A binding site made mostly of greasy side chains on helices offers few hydrogen bonds to fix a partner in place, and the binder has to cover it while accommodating the charged groups scattered among them. That was the problem posed by this CRAL-TRIO domain-containing protein from an unclassified Prasinovirus, and the starting point was an 82-residue minibinder. The structures and effects on binding described here were all computed predictions, and none was measured.

Target sequence: MDWLRFDPDPDAGILRVEILVGRLIELQPATLEETDEFCKEIYPILDKITRTCLTHDLKQICTANMEGVDMTGIKPVTMMRIIWNIYEHTKSCILLQKCEVHGGGSLFNTLVDAVKGFLPRFMRGMIVLI

Starting binder: GKKEAIQFILKIFKQIYNEYINDPDGKKLFKDVIKAIEKGKASTKEINELRKRLEELKASGKYPEDILVKAILFLMVFHKLQ

Computed backbone of the complex, before any changes:
Amino acid sequence: MDWLRFDPDPDAGILRVEILVGRLIELQPATLEETDEFCKEIYPILDKITRTCLTHDLKQICTANMEGVDMTGIKPVTMMRIIWNIYEHTKSCILLQKCEVHGGGSLFNTLVDAVKGFLPRFMRGMIVLI
Amino acid sequence: GKKEAIQFILKIFKQIYNEYINDPDGKKLFKDVIKAIEKGKASTKEINELRKRLEELKASGKYPEDILVKAILFLMVFHKLQ
Repeated sequence: MDWLRFDPDPDAGILRVEILVGRLIELQPATLEETDEFCKEIYPILDKITRTCLTHDLKQICTANMEGVDMTGIKPVTMMRIIWNIYEHTKSCILLQKCEVHGGGSLFNTLVDAVKGFLPRFMRGMIVLI
Repeated sequence: GKKEAIQFILKIFKQIYNEYINDPDGKKLFKDVIKAIEKGKASTKEINELRKRLEELKASGKYPEDILVKAILFLMVFHKLQ
């Protein structure tokens, strides 16, 4: 899996996760059923990230890298399903301290700001637009 | 900006329409939503009527609930952004 990478930094007390959004768009499934099957391949790495964080007492910082990404081919409902499935799989062990979105530009900044008003308060502070 | 965000919301509704909606009443509803978003402006009354129709479609159980929850969410985001 080349679009999700993680790098523990025990001296800093964190585990860094990077999501390469452009590559994920290239690999995106065509249907909801295929999306759920695609997510099953993600779950083992999410479990490894969780175990690594628990073993070394780390908090997770996630970076969604959107620099230079061509959004033309995106299937937004598919992408939201993937994000939801990741959340549902990991919600029992909340280790995420922050999610940084890099290179989202005015599009993502506007969308995220508008969506934040419909999110629980604790989630609003976790998303940082870079 | 705001125009780009509304175009992204339009993509969301078009994906749902093309890939998931298959009954005539549902297709009519999604066409009405898509047309409102393409105009770039809808009154609060128009938004409330479209929302009510989406809630009814969700309650019917014809489609996955999470798809209709997303549709309702992004209709309200469109209302906020316009």

The binder met the target mainly through two helices. Helix 1 laid Phe8, Ile9 and Ile12 across a stretch including the target's Pro76 and Leu111, while helix 4 ran from the target's Leu32 and Arg81 to its Ala114 and Phe118. Each design was made from the best one so far, the reference, and compared with it.

The variant with D66F and M76L, both in helix 4, showed a predicted gain in affinity. The binder's Asp66 had formed a salt bridge with the target's Arg81. Phenylalanine gave that up and lay against the target's Leu32, Met80, Trp84 and Arg81 itself, while the binder's Leu76 kept the methionine's contact with target Phe118. Burying a ring plausibly repaid the lost ion pair, but the mutations came together, so neither could be credited alone. Both were carried forward.

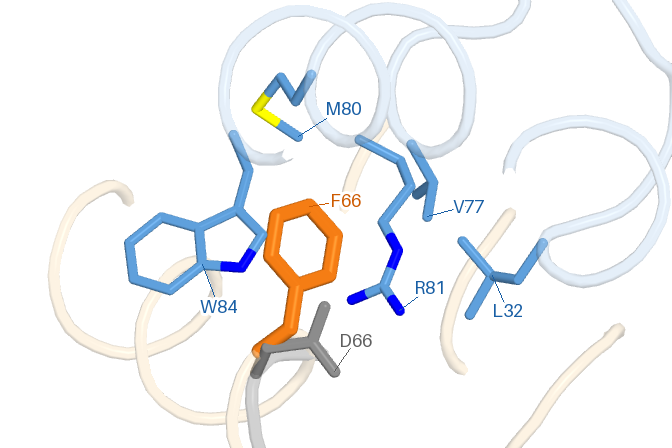
D66F, with the old side chain in gray, the new one in orange, and the target's Leu32, Val77, Met80, Arg81 and Trp84 in blue. The close-ups each come from a single predicted structure, whose polar contacts are dashed; the discussion ignores those that don't recur across predictions.

Carrying K11Q in helix 1, the binder was predicted to be severely impaired in binding. Lys11 had hydrogen-bonded to the backbone of the target's Thr72 and Ile74 and rested on its Pro76, whereas glutamine made no lasting contact. The binder's Phe74 also left target Val115. Whether these losses accounted for so large a drop was unclear, and the lysine stayed.

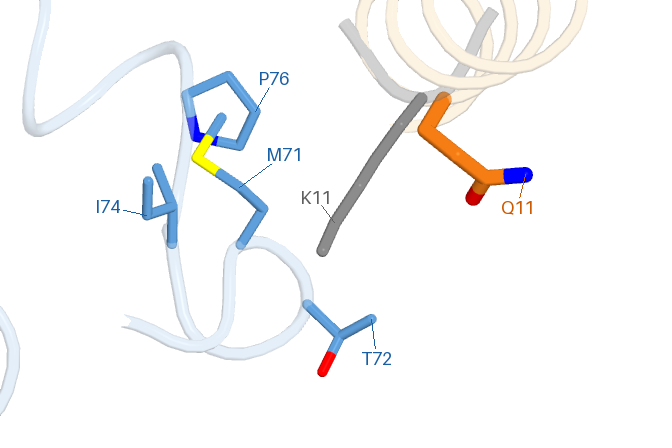
K11Q beside the target's Met71, Thr72, Ile74 and Pro76.

After I67L in helix 4, the model gave the binder a gain in affinity over the reference. Leucine touched the target's Leu32 just as isoleucine had, and the binder's nearby Val69 picked up target Trp84. Leucine suits a helix better than the β-branched isoleucine and may have let this segment settle more comfortably. This design became the reference.

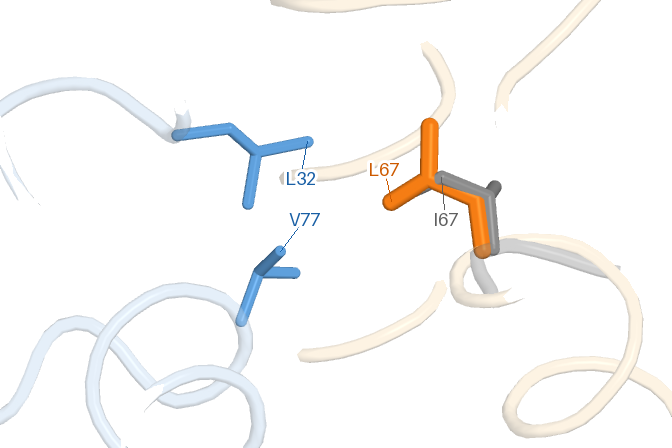
I67L with the target's Leu32 and Val77.

With K70F in place, one turn further along helix 4, the binder was predicted to outbind the reference by a wide margin. Lys70 had been lying against the target's Met80 and Trp84, which put a charged side chain on a nonpolar surface. Phenylalanine kept both partners and reached the target's Ile83 as well, probably filling the space better without the cost of desolvating an amine.

The surroundings shifted too. The binder's Tyr20 and Phe66 gained target Val77 and its Glu65 met Trp84, while its Ile12, Ile16 and Leu67 lost their contacts with Met80, Val77 and Leu32, respectively. K70F joined the reference.

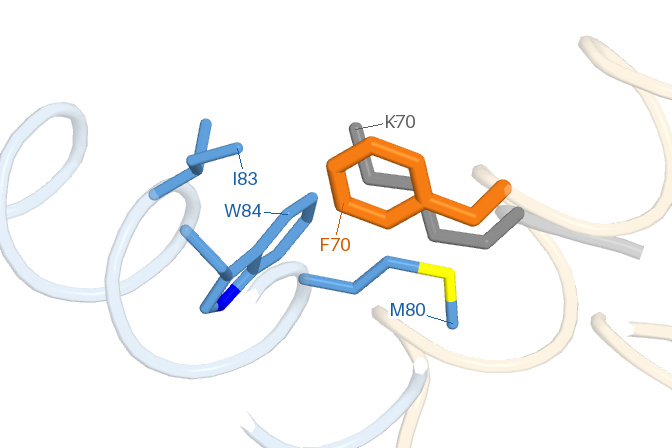
K70F among the target's Met80, Ile83 and Trp84.

Variant F70I came out with a predicted loss in affinity. Isoleucine touched only the target's Val77, abandoning Met80, Ile83 and Trp84. The binder's Ile12, Ile16 and Leu67 recovered their earlier contacts, but that did not compensate. Hydrophobicity alone seemed insufficient here without the reach of the ring, and Phe70 was kept.

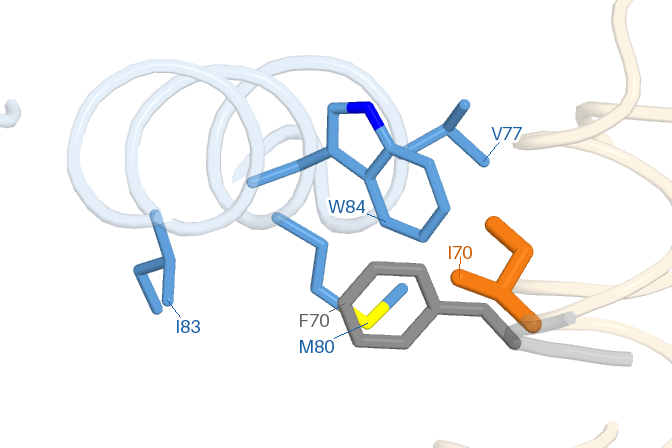
F70I with the target's Val77, Met80, Ile83 and Trp84.

Carrying V69Y in helix 4, the binder was essentially unchanged in predicted binding. Tyrosine leaned on the target's Trp84 as valine had, and found no new partner. The extra bulk apparently had nothing more to cover, so valine remained.

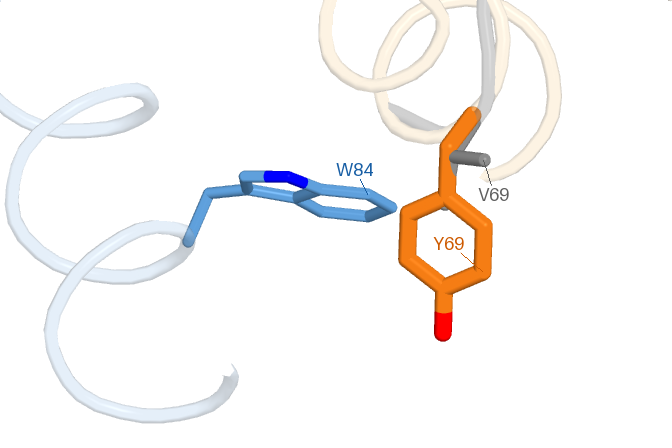
V69Y next to the target's Trp84.

After F66V and L73I, both in helix 4, the binder showed a large computed loss in affinity. Valine at 66 held on to the target's Arg81 and Trp84 but no longer reached Leu32, Val77 or Met80. Isoleucine at 73 only grazed target Val115, where leucine had sat against Phe118. The binder's Phe70 also slipped off Ile83 and Trp84. Both positions had lost nonpolar packing, so the damage could not be apportioned, and the pair was dropped.

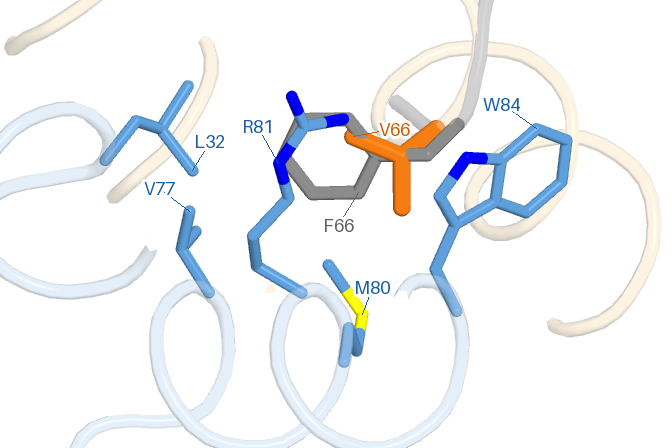
F66V with the target's Leu32, Val77, Met80, Arg81 and Trp84.

With F66R in place, the binder was expected to fall far short of the reference. Arginine kept the target's Trp84 and made a new salt bridge to its Glu88, but gave up Leu32, Val77, Met80 and Arg81. The binder's Glu65 and Val69 came away from Trp84 too. An ion pair was apparently a poor exchange for a buried ring, and this single mutation showed that Phe66 mattered in its own right.

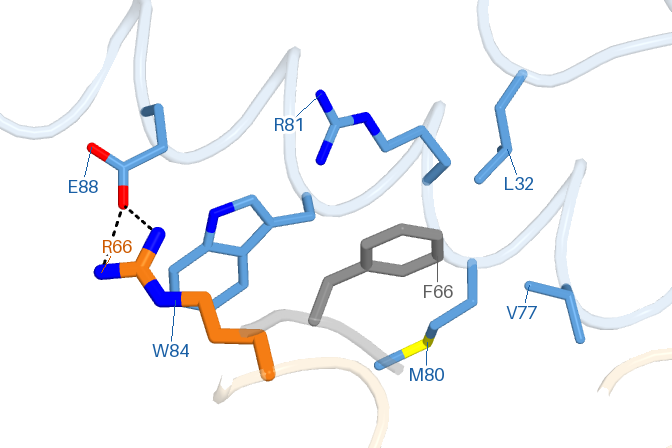
F66R with the target's Leu32, Val77, Met80, Arg81, Trp84 and Glu88.

The variant with F66N and L81I, again both in helix 4, suffered a large predicted loss in affinity. Asparagine hydrogen-bonded to the target's Arg81 and still touched Trp84, but left Leu32, Val77 and Met80. At the far end of the helix, the binder's Ile81 just brushed target Ala114, against which leucine had packed. The result fitted a need for the ring at 66, although L81I may have contributed. Neither was kept.

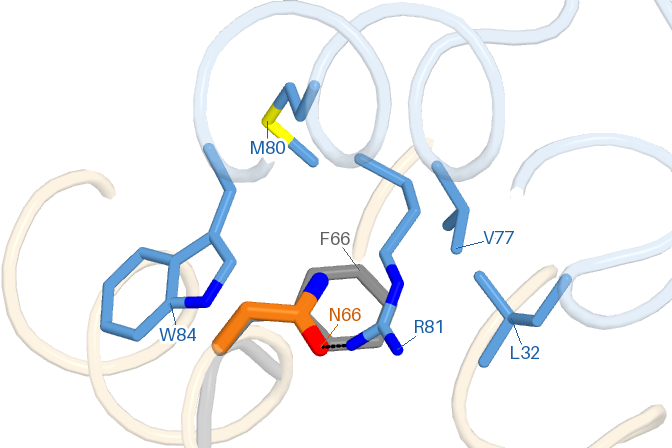
F66N with the target's Leu32, Val77, Met80, Arg81 and Trp84.

Carrying F70L, the binder was impaired in modelled binding. Leucine reached the target's Val77 and Met80 but missed Ile83 and Trp84, and a new hydrogen bond from the binder's Tyr20 to the backbone of target Leu32 did not rescue it. Both aliphatic replacements had now lost Ile83 and Trp84, which suggested that spanning them was the particular contribution of Phe70.

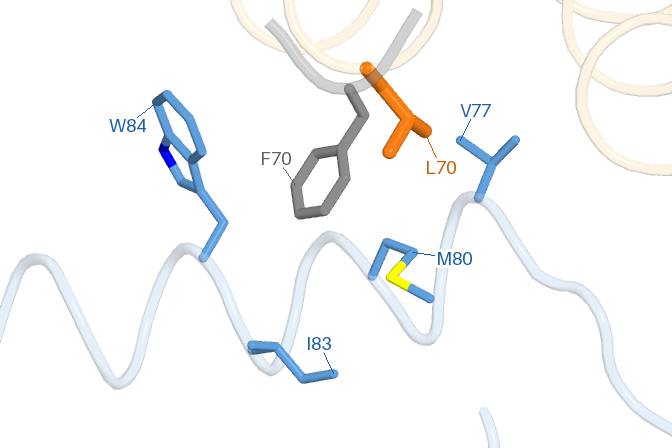
F70L with the target's Val77, Met80, Ile83 and Trp84.

After K2R in helix 1 and K80R in helix 4, predicted affinity was on a par with the reference. The binder's residue 2 still only skimmed target Thr110, and its Arg80 lay on target Ala114 and Phe118 as the lysine had. Both mutations preserved the charge and a long aliphatic stem, which may be why little changed. The lysines were retained.

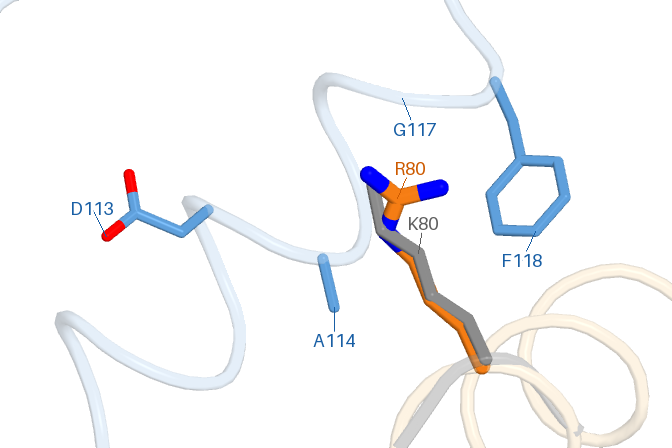
K80R near the target's Asp113, Ala114, Gly117 and Phe118.

With F66L in place, the binder was predicted to underperform the reference by a long way. Leucine contacted the target's Arg81 and Trp84 but fell short of Leu32, Val77 and Met80, and the binder's Glu65 and Val69 again lost Trp84. Even a sizeable nonpolar side chain could not stand in, so the breadth of the flat ring probably counted as much as its greasiness.

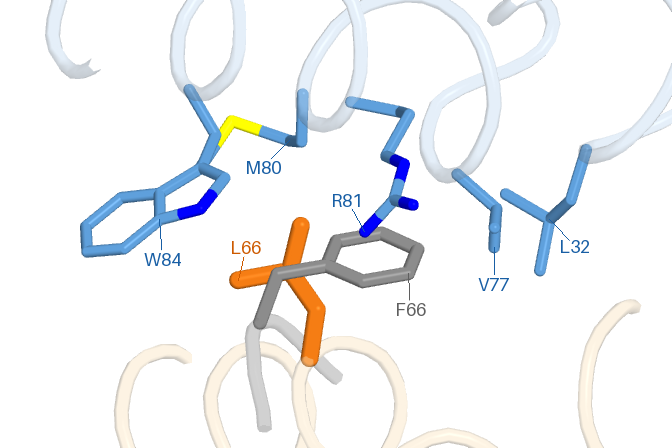
F66L with the target's Leu32, Val77, Met80, Arg81 and Trp84.

Variant K11D showed no real change in predicted affinity. In this reference, the binder's Lys11 hydrogen-bonded to the backbone of target Ile74 and touched Pro76. Aspartate lost both interactions and reversed the charge, at no evident cost. The contacts did not explain the contrast with K11Q, though that design had been made before I67L and K70F, which may have lessened the reliance on this position. The reference stood.

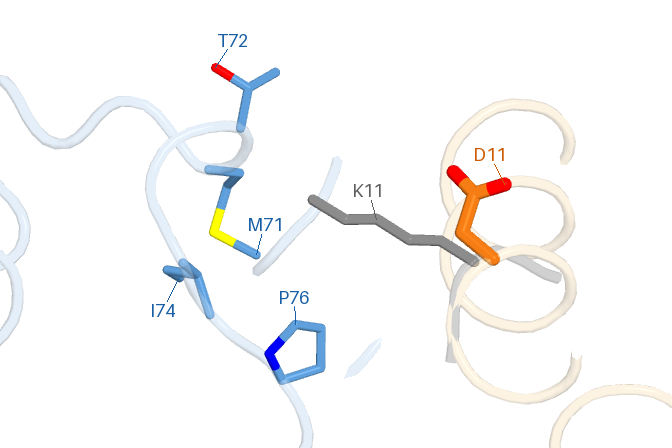
K11D beside the target's Met71, Thr72, Ile74 and Pro76.

Carrying K11I, the binder was about equal to the reference in computed binding. Isoleucine could not make the lysine's hydrogen bond and only glanced off the target's Pro76. With basic, acidic and nonpolar residues faring alike, position 11 looked dispensable in this background, and the lysine was left alone.

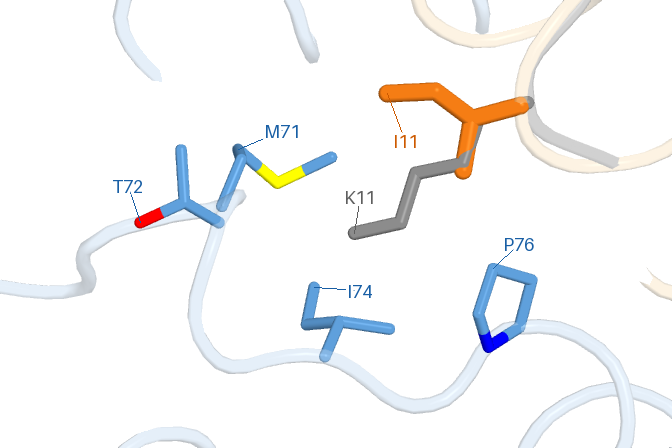
K11I beside the target's Met71, Thr72, Ile74 and Pro76.

After I12A in helix 1, the binder showed a predicted loss in affinity. Alanine still touched the target's Pro76, as isoleucine had, while elsewhere the binder's Phe74 gained target Met80 and its Lys80 lost target Phe118. Those changes offered no clear explanation. The smaller side chain may have left a void or weakened support between the binder's helices, and Ile12 stayed.

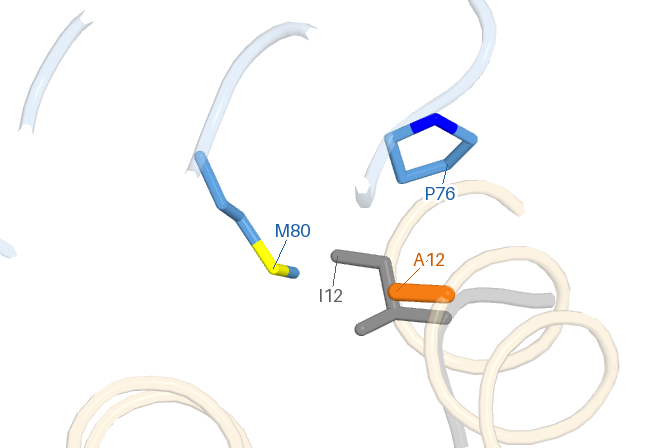
I12A with the target's Pro76 and Met80.

With Y20W in helix 1 and V69I in helix 4, the binder was expected to underperform the reference. Trp20 kept the tyrosine's contacts with the target's Leu32 and Val77, and Ile69 kept the valine's with Trp84. However, the binder's Glu65 and Phe70 both lost Trp84. The added bulk may have nudged helix 4 out of its best fit, but either mutation could have been responsible, and both were discarded.

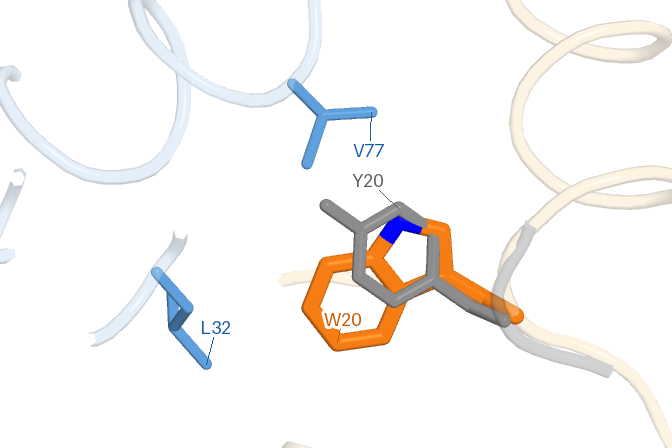
Y20W with the target's Leu32 and Val77.

Variant K2A left the predicted affinity about where it was. Lysine had hardly reached the target's Thr110, and the same was true of alanine. The binder's Glu4 lost its contact with target Leu107 without apparent penalty, so this end of helix 1 seemed to contribute little. The mutation was not adopted.

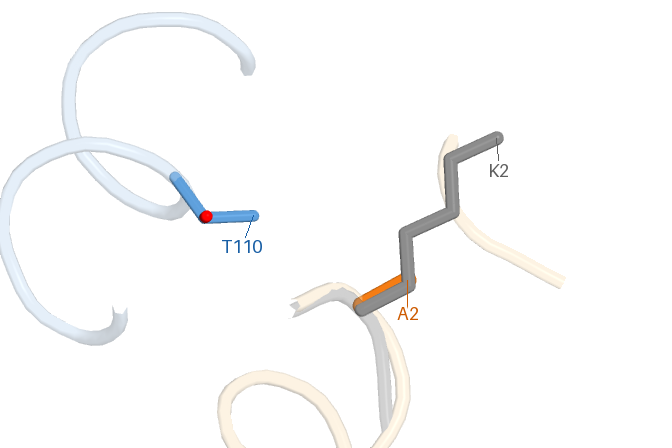
K2A near the target's Thr110.

Carrying E4R in helix 1, the binder was effectively unchanged in predicted binding. Arginine rested on the target's Leu107 as glutamate had. That contact presumably used the aliphatic part of either side chain, leaving the sign of the charge unimportant. Glu4 remained.

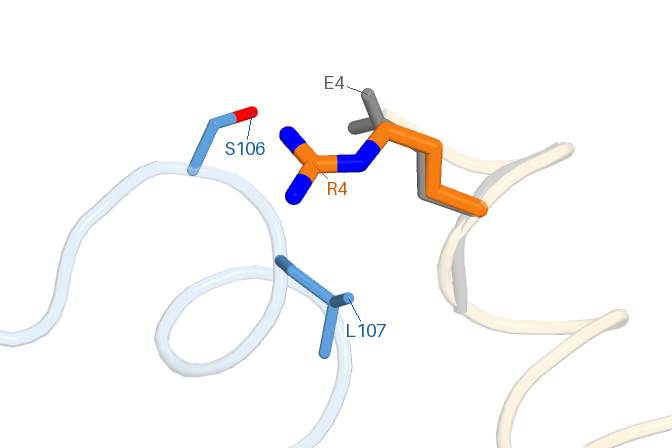
E4R with the target's Ser106 and Leu107.

The best design overall was therefore the one reached with K70F, carrying D66F, I67L, K70F and M76L, all in helix 4. Its interface was modelled with confidence, and it was predicted to bind far better than the starting binder.

Final binder: GKKEAIQFILKIFKQIYNEYINDPDGKKLFKDVIKAIEKGKASTKEINELRKRLEELKASGKYPEFLLVFAILFLLVFHKLQ

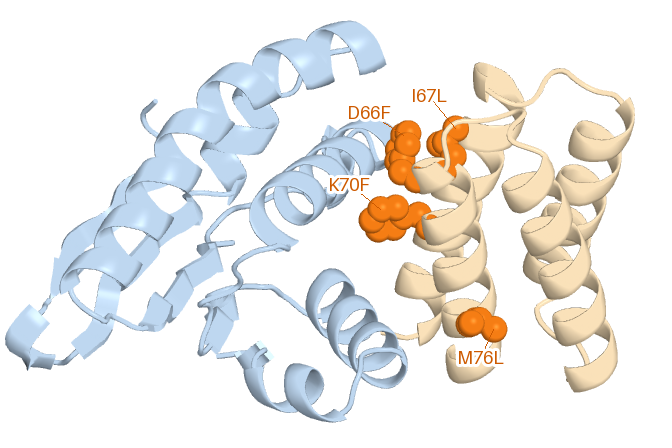
The whole final complex, with the target in pale blue, the binder in pale orange, and the side chains that differ from the start as orange spheres.

Above all, the predictions favored two aromatic rings a helical turn apart: binder Phe66 across the target's Leu32, Val77, Met80, Arg81 and Trp84, and binder Phe70 against its Met80, Ile83 and Trp84. They preferred leucine to isoleucine at binder position 67 and isoleucine to alanine at 12. The binder's Phe8 and Ile9 covered target Leu111, and its Leu73, Leu76, Val77 and Leu81 covered the Ala114 and Phe118 patch, although none of these was tested alone. Binder positions 2, 4, 69 and 80 tolerated some change without predicted benefit, as did 11 once both rings were present. What the predictions argued against was replacing either ring with an aliphatic side chain, trading nonpolar packing at 66 for a salt bridge or hydrogen bond, and, more tentatively, enlarging positions 20 and 69 together.